# Nanobody substitutions against the chaperone Skp

The target is the bacterial molecular chaperone Skp.

Target sequence: MKKMVLTAAAAIFATWSVGAFADHVGVVDMKAIFTSSPKVKEIKAQLEKQFDPQKEHLQKMAQALQLDVQNYQKNKTVMNKKELSDAQEKITKQEDAFREGQSQFQQDIFKAQNDQLQQFMESVKSAVAIVAKKDQLDLVIPSNDVLYTKDTMDITKAVLENLK

Starting nanobody, numbered sequentially rather than by an antibody scheme: QVQLVESGGGLVQPGGSLRLSCAASGFLFSYFRMTWVRQAPGKGPEWIADITPDGSTYRDDSTKGRFTISRDNAKNTLYLQMTSLKPEDTALYYCTATPELYLDGYPGPGFRGPGTQVTVSS

The two are predicted to dock like this:
Amino acid sequence: MKKMVLTAAAAIFATWSVGAFADHVGVVDMKAIFTSSPKVKEIKAQLEKQFDPQKEHLQKMAQALQLDVQNYQKNKTVMNKKELSDAQEKITKQEDAFREGQSQFQQDIFKAQNDQLQQFMESVKSAVAIVAKKDQLDLVIPSNDVLYTKDTMDITKAVLENLK
Amino acid sequence: QVQLVESGGGLVQPGGSLRLSCAASGFLFSYFRMTWVRQAPGKGPEWIADITPDGSTYRDDSTKGRFTISRDNAKNTLYLQMTSLKPEDTALYYCTATPELYLDGYPGPGFRGPGTQVTVSS
Repeated sequence: MKKMVLTAAAAIFATWSVGAFADHVGVVDMKAIFTSSPKVKEIKAQLEKQFDPQKEHLQKMAQALQLDVQNYQKNKTVMNKKELSDAQEKITKQEDAFREGQSQFQQDIFKAQNDQLQQFMESVKSAVAIVAKKDQLDLVIPSNDVLYTKDTMDITKAVLENLK
Repeated sequence: QVQLVESGGGLVQPGGSLRLSCAASGFLFSYFRMTWVRQAPGKGPEWIADITPDGSTYRDDSTKGRFTISRDNAKNTLYLQMTSLKPEDTALYYCTATPELYLDGYPGPGFRGPGTQVTVSS
């Protein structure tokens, strides 16, 4: 049983105790991928463009509701019972419509964010595979579980360059 | 179907401990910042703690290290370990999720679980 457990990939050492040669390991800083990737910036811009109309619509609904509540508070002492009931009903309907619209918007943007994240992670996986093949790596792991690594094992910049 | 389901609440005496769980499905859990929030009757929601995808944690000072947030990405589960419980900890506890692709200036995550009740009483 030669040196199969001498690889620098301490986090995976136990899984390679049987006959394997895992002596070429890369490490990727996923936080740096998300903060530095031009693709992530592009995705965020696309999501903003997609959802800005819905955001603006909700903002207008909130402003209209605020004005109606303000007018109600200002004028309620001079309203009769029917006027009070009608104003309260209108405000309640506006509150319900805003709450429903906000809930729908949050669901829609959450789904879109999750879908874009799935696509981005496929791109990351593909970029990692390109770098791993070029550098003859057997395994690539994220850096957040790594206590120590040499700088030469960090492939984050190379992965970033392949995310275009 | 995106789901968050909290469990582990209940009635406990002052000084006691509870471990809350939040089971997640239908999204890439390991790439979301997870949050515990509580709401006592007649009060607004109160943020308790965050845990980032990489495991960094942030806590509100009011719990002064009595509460520990953790996650198990392999099980898609968020945890809150609560110790030295006090009557003022009585509340509905729920979790929320924020993706790494979060957009500043947009409504925060409206997605939450139904919560689990924690009642601290002697």

All structures and binding outcomes here are computed predictions, with no experimental measurements behind them.

## The CDR3 loop

What does Glu100→Pro do in the nanobody's CDR3? Computed binding goes up, and this design becomes the parent, the base for further substitutions. Proline keeps glutamate's contact with Skp's Phe34 and adds Skp's Leu117. A nonpolar ring probably suits these hydrophobic neighbors better than a charge does, even though the binder's Gly108 loses a backbone hydrogen bond.

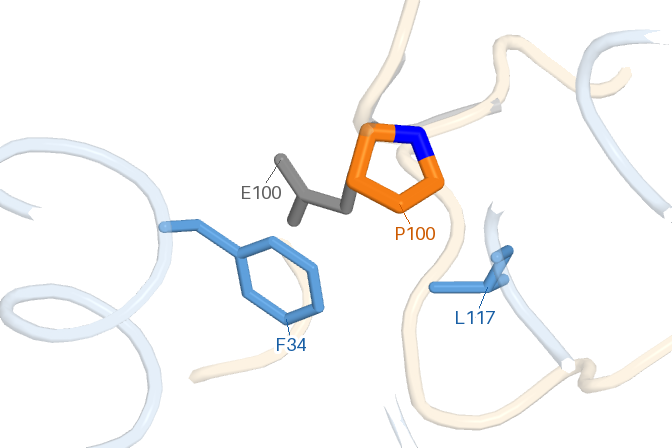
Glu100→Pro, with the old side chain in gray, the new one in orange, and Skp's Phe34 and Leu117 in blue. Only one of the repeated predictions is pictured each time, with dashes for its possible hydrogen bonds; the description keeps to bonds found in a majority of the models.

How does another proline fare further along the loop, with Leu103→Pro? It is predicted to be neutral, so the parent stays. Position 103 still touches the target's Leu47 and Glu48 but trades Lys44 for Ile109. The binder's Leu101 and Tyr102 gain nonpolar contacts while its Gly105 loses a hydrogen bond, and these changes may cancel out.

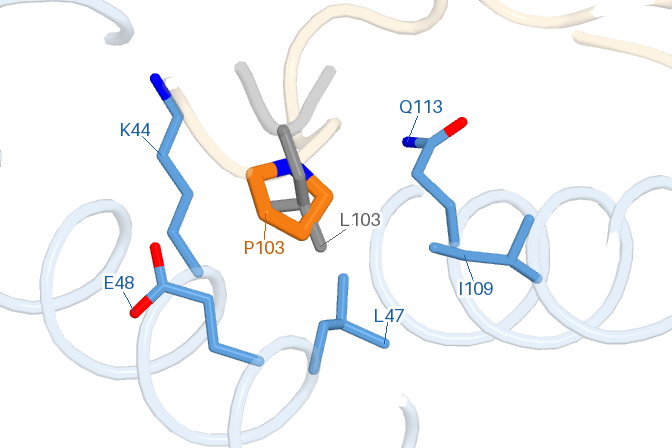
Leu103→Pro beside Skp's Lys44, Leu47, Glu48 and Ile109.

What about an aromatic ring there, Leu103→Tyr? Predicted binding is about the same, and leucine remains. Tyrosine leaves Skp's Lys44, reaches Phe51 and Ile109, and hydrogen bonds to Asp52 and, through its backbone, Gln113. The binder's Leu101 and Tyr106 each give up a hydrogen bond, so the ring seems mostly to redistribute interactions.

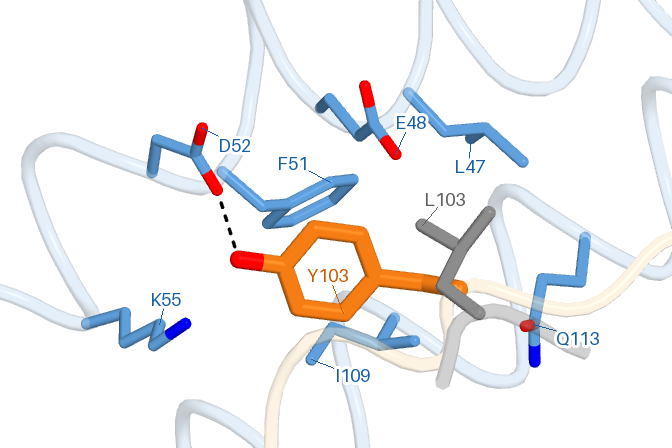
Leu103→Tyr with target residues including Phe51, Asp52, Ile109 and Gln113.

What happens when CDR3 takes on a charge through Pro107→Glu? The substitution is predicted to stabilize the complex and is carried forward. Proline rests against Skp's Phe105 and Gln106, whereas glutamate only grazes Gln106, so the local contacts do not explain the gain. Removing the rigid ring may let the loop settle, since the binder's Leu101 now reaches Skp's Val40 and its Leu103 reaches Skp's Ile109.

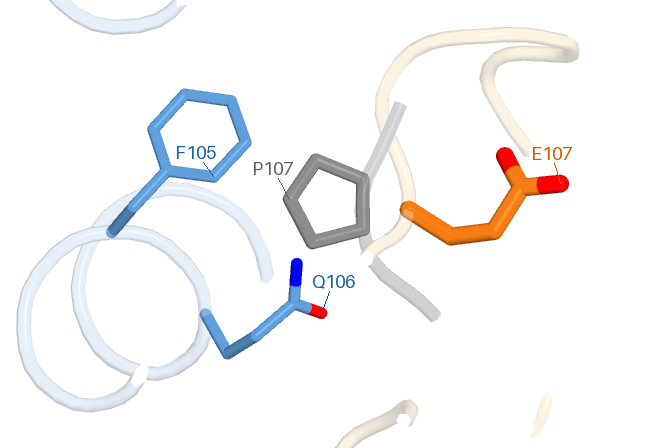
Pro107→Glu next to Skp's Phe105 and Gln106.

## CDR1 and CDR3 against the helices

Over in CDR1, what is the effect of Tyr31→Gly? Predicted binding is much weaker, and the parent keeps tyrosine. Its ring lies against the target's Phe34 and Met121, while glycine manages only a faint contact with Leu117. A new hydrogen bond from the binder's Asp54 to Skp's Asn144 apparently cannot make up for uncovering this hydrophobic patch.

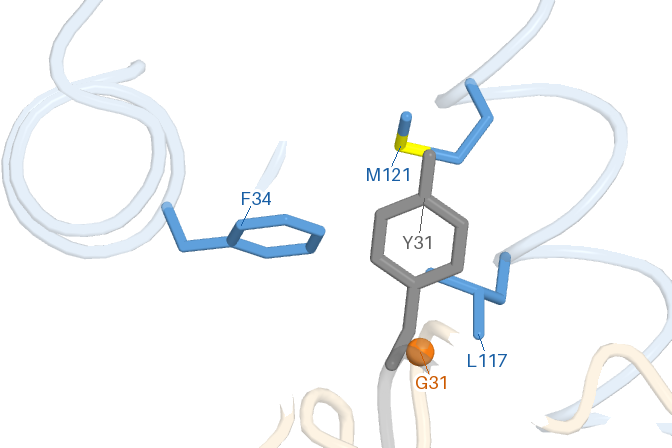
Tyr31→Gly with Skp's Phe34, Leu117 and Met121.

How does Leu28→Lys in CDR1 combine with Leu103→Pro? The predicted effect is strongly negative, and neither is kept. Leu28 contacts Skp's Leu117 and Gln118 and makes a backbone hydrogen bond to Asn114, but lysine finds no lasting partner. Pro103 again lets go of Skp's Lys44. Because that proline is neutral in an earlier parent, lysine is the likelier cause, though it is not tested alone.

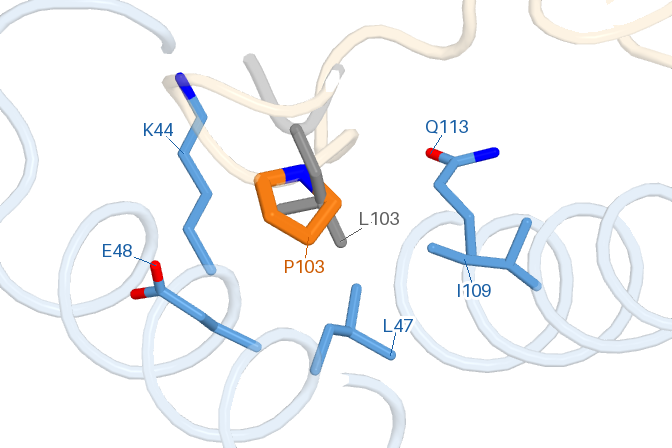
Leu103→Pro, one of the paired substitutions, near Skp's Lys44, Leu47, Glu48 and Ile109.

What does a larger side chain, Ala97→Leu, do at the base of CDR3? It is predicted to be highly deleterious, so alanine stays. In the parent, its methyl group sits against the target's Phe110. Leucine may be too bulky for that space, but this design has no reliably modelled binding arrangement, so there are no new contacts to check the idea against.

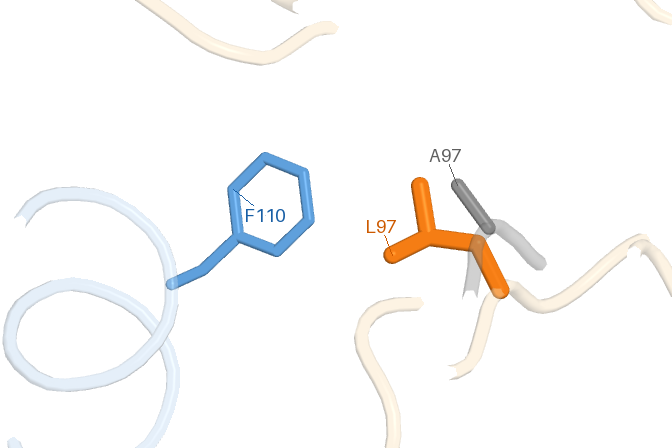
Ala97→Leu and Skp's Phe110.

What if two CDR1 neighbors change together, Tyr31→Glu and Phe32→Ile? Computed binding goes down sharply, and the parent stands. Glu31 retains Skp's Met121 but loses Phe34. Ile32 merely brushes Skp's Leu117, where phenylalanine touches both it and Phe110. Thinner coverage of a hydrophobic surface is a plausible cause, although the design cannot separate the two substitutions.

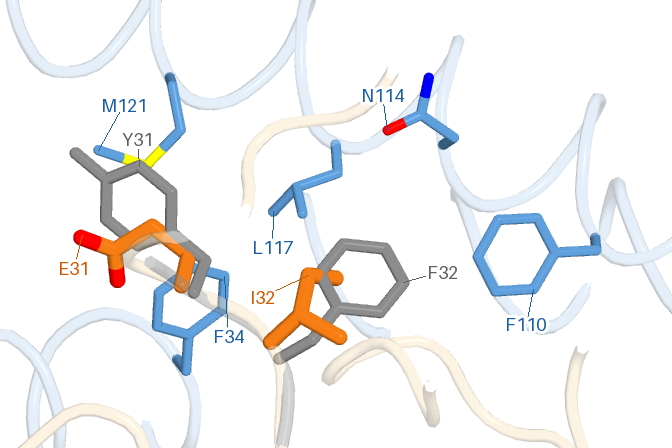
Tyr31→Glu and Phe32→Ile with Skp's Phe34, Phe110, Leu117 and Met121.

Back in CDR3, how does Leu103→His compare? Predicted binding is weaker, and the design is set aside. Leucine touches Skp's Lys44, Leu47, Glu48 and Ile109, while histidine holds no consistent contact. The binder's Tyr106 also slips off Skp's Glu48 and Phe51. Since proline and tyrosine are tolerated, histidine's polarity seems a likelier problem than its size.

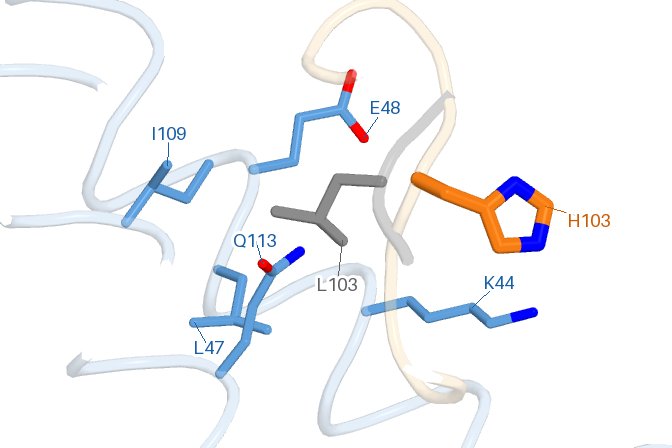
Leu103→His near Skp's Lys44, Leu47, Glu48 and Ile109.

What does Phe32→Leu do on its own in CDR1? It is predicted to destabilize the complex greatly, so the parent is unchanged. Leucine keeps the target's Phe110 but no longer reaches Leu117, while the binder's Pro109 gains a contact with Skp's Gln106. The lost reach may matter in this parent, but such a modest change in contacts does not fully explain so large a drop.

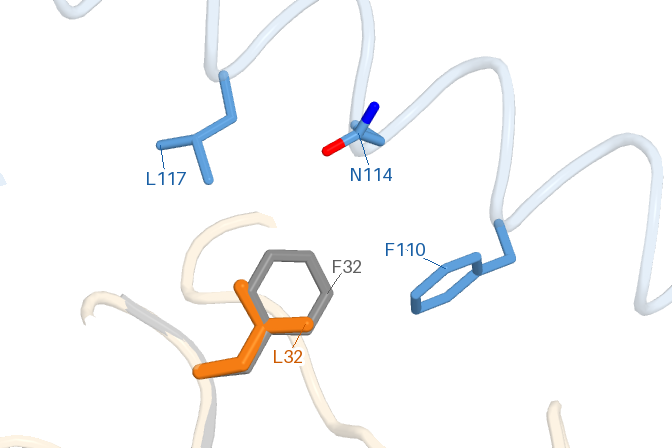
Phe32→Leu with Skp's Phe110, Asn114 and Leu117.

## Around Skp's Gln113 and Asn114

What comes of pairing Gly26→Tyr in CDR1 with Leu101→Ile in CDR3? The predicted effect is positive, and both enter the parent. Tyr26 only skims Skp's Asn114, with which glycine makes a backbone hydrogen bond. Ile101 exchanges Skp's Val40 and Gln116 for Ile43, keeping Leu117 and the backbone hydrogen bond to Gln113. Isoleucine may fit better between the helices, but neither substitution can be credited alone.

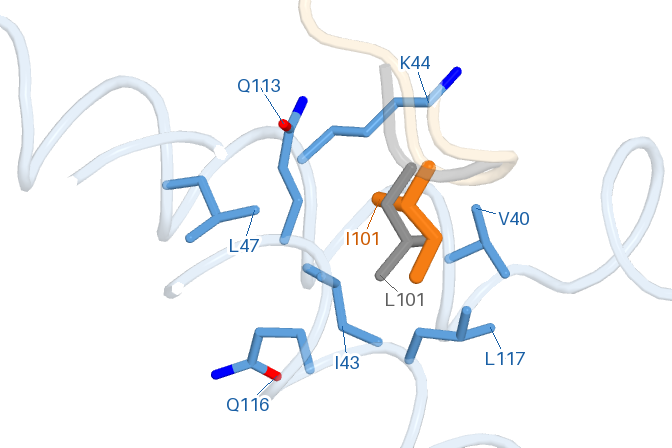
Leu101→Ile among target residues including Val40, Ile43, Gln113 and Leu117.

And Phe27→Gln in CDR1 together with Pro100→Leu in CDR3? Computed binding falls steeply, and both are dropped. Position 27 leaves Skp's Phe110 and Asn114 for Gln118. Leu100 keeps Skp's Leu117 and gains a backbone hydrogen bond to Gln113, but loses Phe34. The nanobody shifts on the target, and its Leu28 loses the hydrogen bond to Skp's Asn114. The aromatic ring, the rigid proline or both may hold the loops in register.

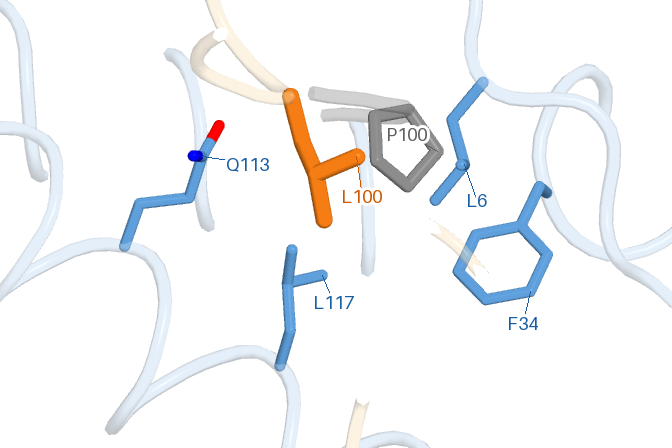
Pro100→Leu with Skp's Leu6, Phe34, Gln113 and Leu117.

## Where CDR3 meets Skp's Asp52 and Lys55

How do two positive charges in CDR3, Tyr106→Arg and Gly108→Lys, affect the complex? Predicted binding is far weaker, so the parent keeps its residues. Tyr106 nestles among Skp's Glu48, Phe51, Asp52, Lys55 and Ile109 and hydrogen bonds to Asp52, while Gly108 has only a glancing contact with Skp's Gln106. Neither replacement engages the target steadily, and the binder's Gly105 loses its hydrogen bond to Lys55. Losing the tyrosine is probably the larger cost, though the pair cannot prove it. Nearby acidic residues do not guarantee a salt bridge.

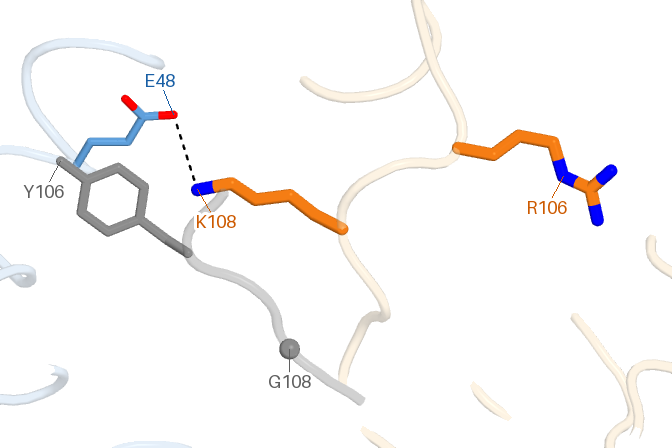
Tyr106→Arg and Gly108→Lys near Skp's Glu48, with the old binder overlaid on the new pose.

## Along the helix bearing Skp's Phe110

What follows from Phe32→Val in CDR1 plus Pro99→Ser in CDR3? The pair is predicted to be beneficial and becomes the parent. Val32 keeps Skp's Phe110 but loses Leu117, and Ser99 touches Skp's Gln113 as proline does. The binder's framework residue Val2 gains Skp's Lys111.

These contacts do not readily explain the result, since Phe32→Leu also loses Leu117 and fares badly. Valine's shape, a freer backbone at position 99 or the different parent could each be responsible.

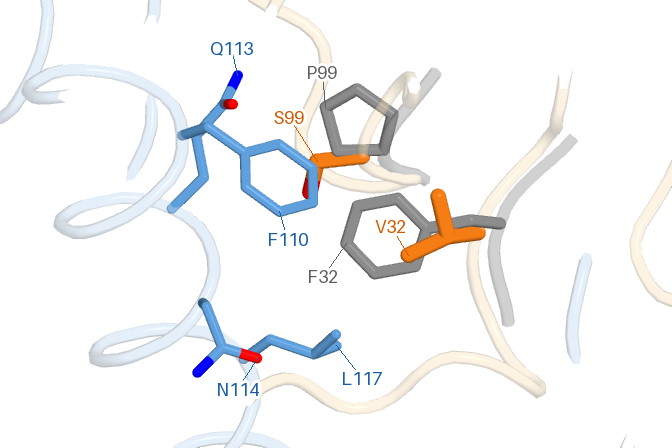
Phe32→Val and Pro99→Ser with Skp's Phe110, Gln113, Asn114 and Leu117.

What about two isoleucines in CDR3, Ser99→Ile and Leu103→Ile? They are predicted to destabilize the complex severely and are not adopted. Ile99 adds Skp's Phe110, Asn114 and Leu117 to serine's contact with Gln113, while Ile103 trades Skp's Lys44 for Glu48 and Ile109. However, the binder's Val32 loses Phe110 and its Glu107 loses a hydrogen bond to Gln113. Bulk at position 99 may displace its neighbors, though either substitution could be at fault.

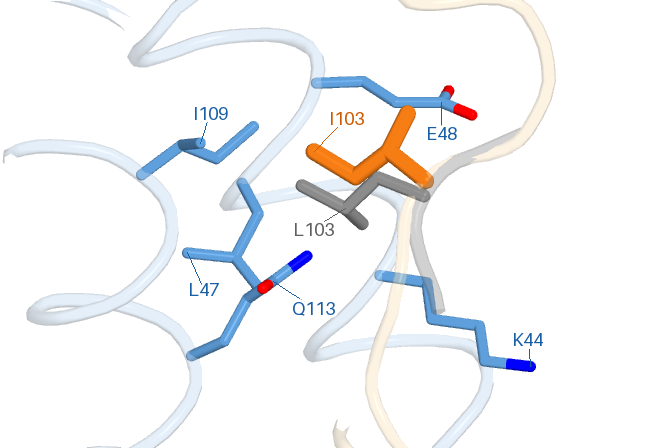
Leu103→Ile beside Skp's Lys44, Leu47, Glu48 and Ile109.

## The whole interface

The best design of the series carries Gly26→Tyr, Phe32→Val, Pro99→Ser, Glu100→Pro, Leu101→Ile and Pro107→Glu. Its predicted binding is much stronger than the starting nanobody's, and its interface is modelled with confidence.

Its sequence: QVQLVESGGGLVQPGGSLRLSCAASYFLFSYVRMTWVRQAPGKGPEWIADITPDGSTYRDDSTKGRFTISRDNAKNTLYLQMTSLKPEDTALYYCTATSPIYLDGYEGPGFRGPGTQVTVSS

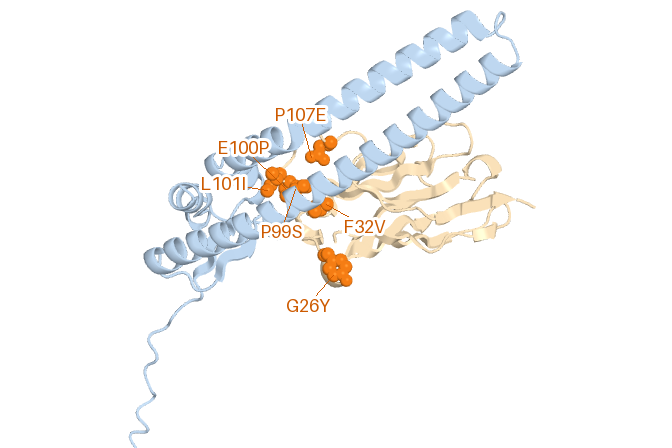
The final complex, with Skp in pale blue, the nanobody in pale orange, and side chains that differ from the start as orange spheres.

The predictions favor a binder that covers Skp's Phe34, Phe110, Leu117 and Met121 with well-fitted, largely nonpolar side chains. On the nanobody, that means aromatic rings at 27 and 31, leucine at 28, a small alanine at 97 and proline at 100. Position 32 needs more than hydrophobicity: leucine is disfavored, while valine is favored in combination with serine at 99.

Further along CDR3, they favor a branched hydrophobic residue at 101 with its backbone bonded to Skp's Gln113, tyrosine at 106 against Skp's Phe51 and Asp52, and glutamate over proline at 107. Position 103 is more forgiving, accepting leucine, proline or tyrosine, though histidine weakens predicted binding.

They argue against stripping the ring from 31 or enlarging 97 to leucine. On the less certain evidence of paired substitutions, they also argue against charges at 28, 31, 106 and 108, and against bulk at 99, where added contacts may come at the expense of existing ones.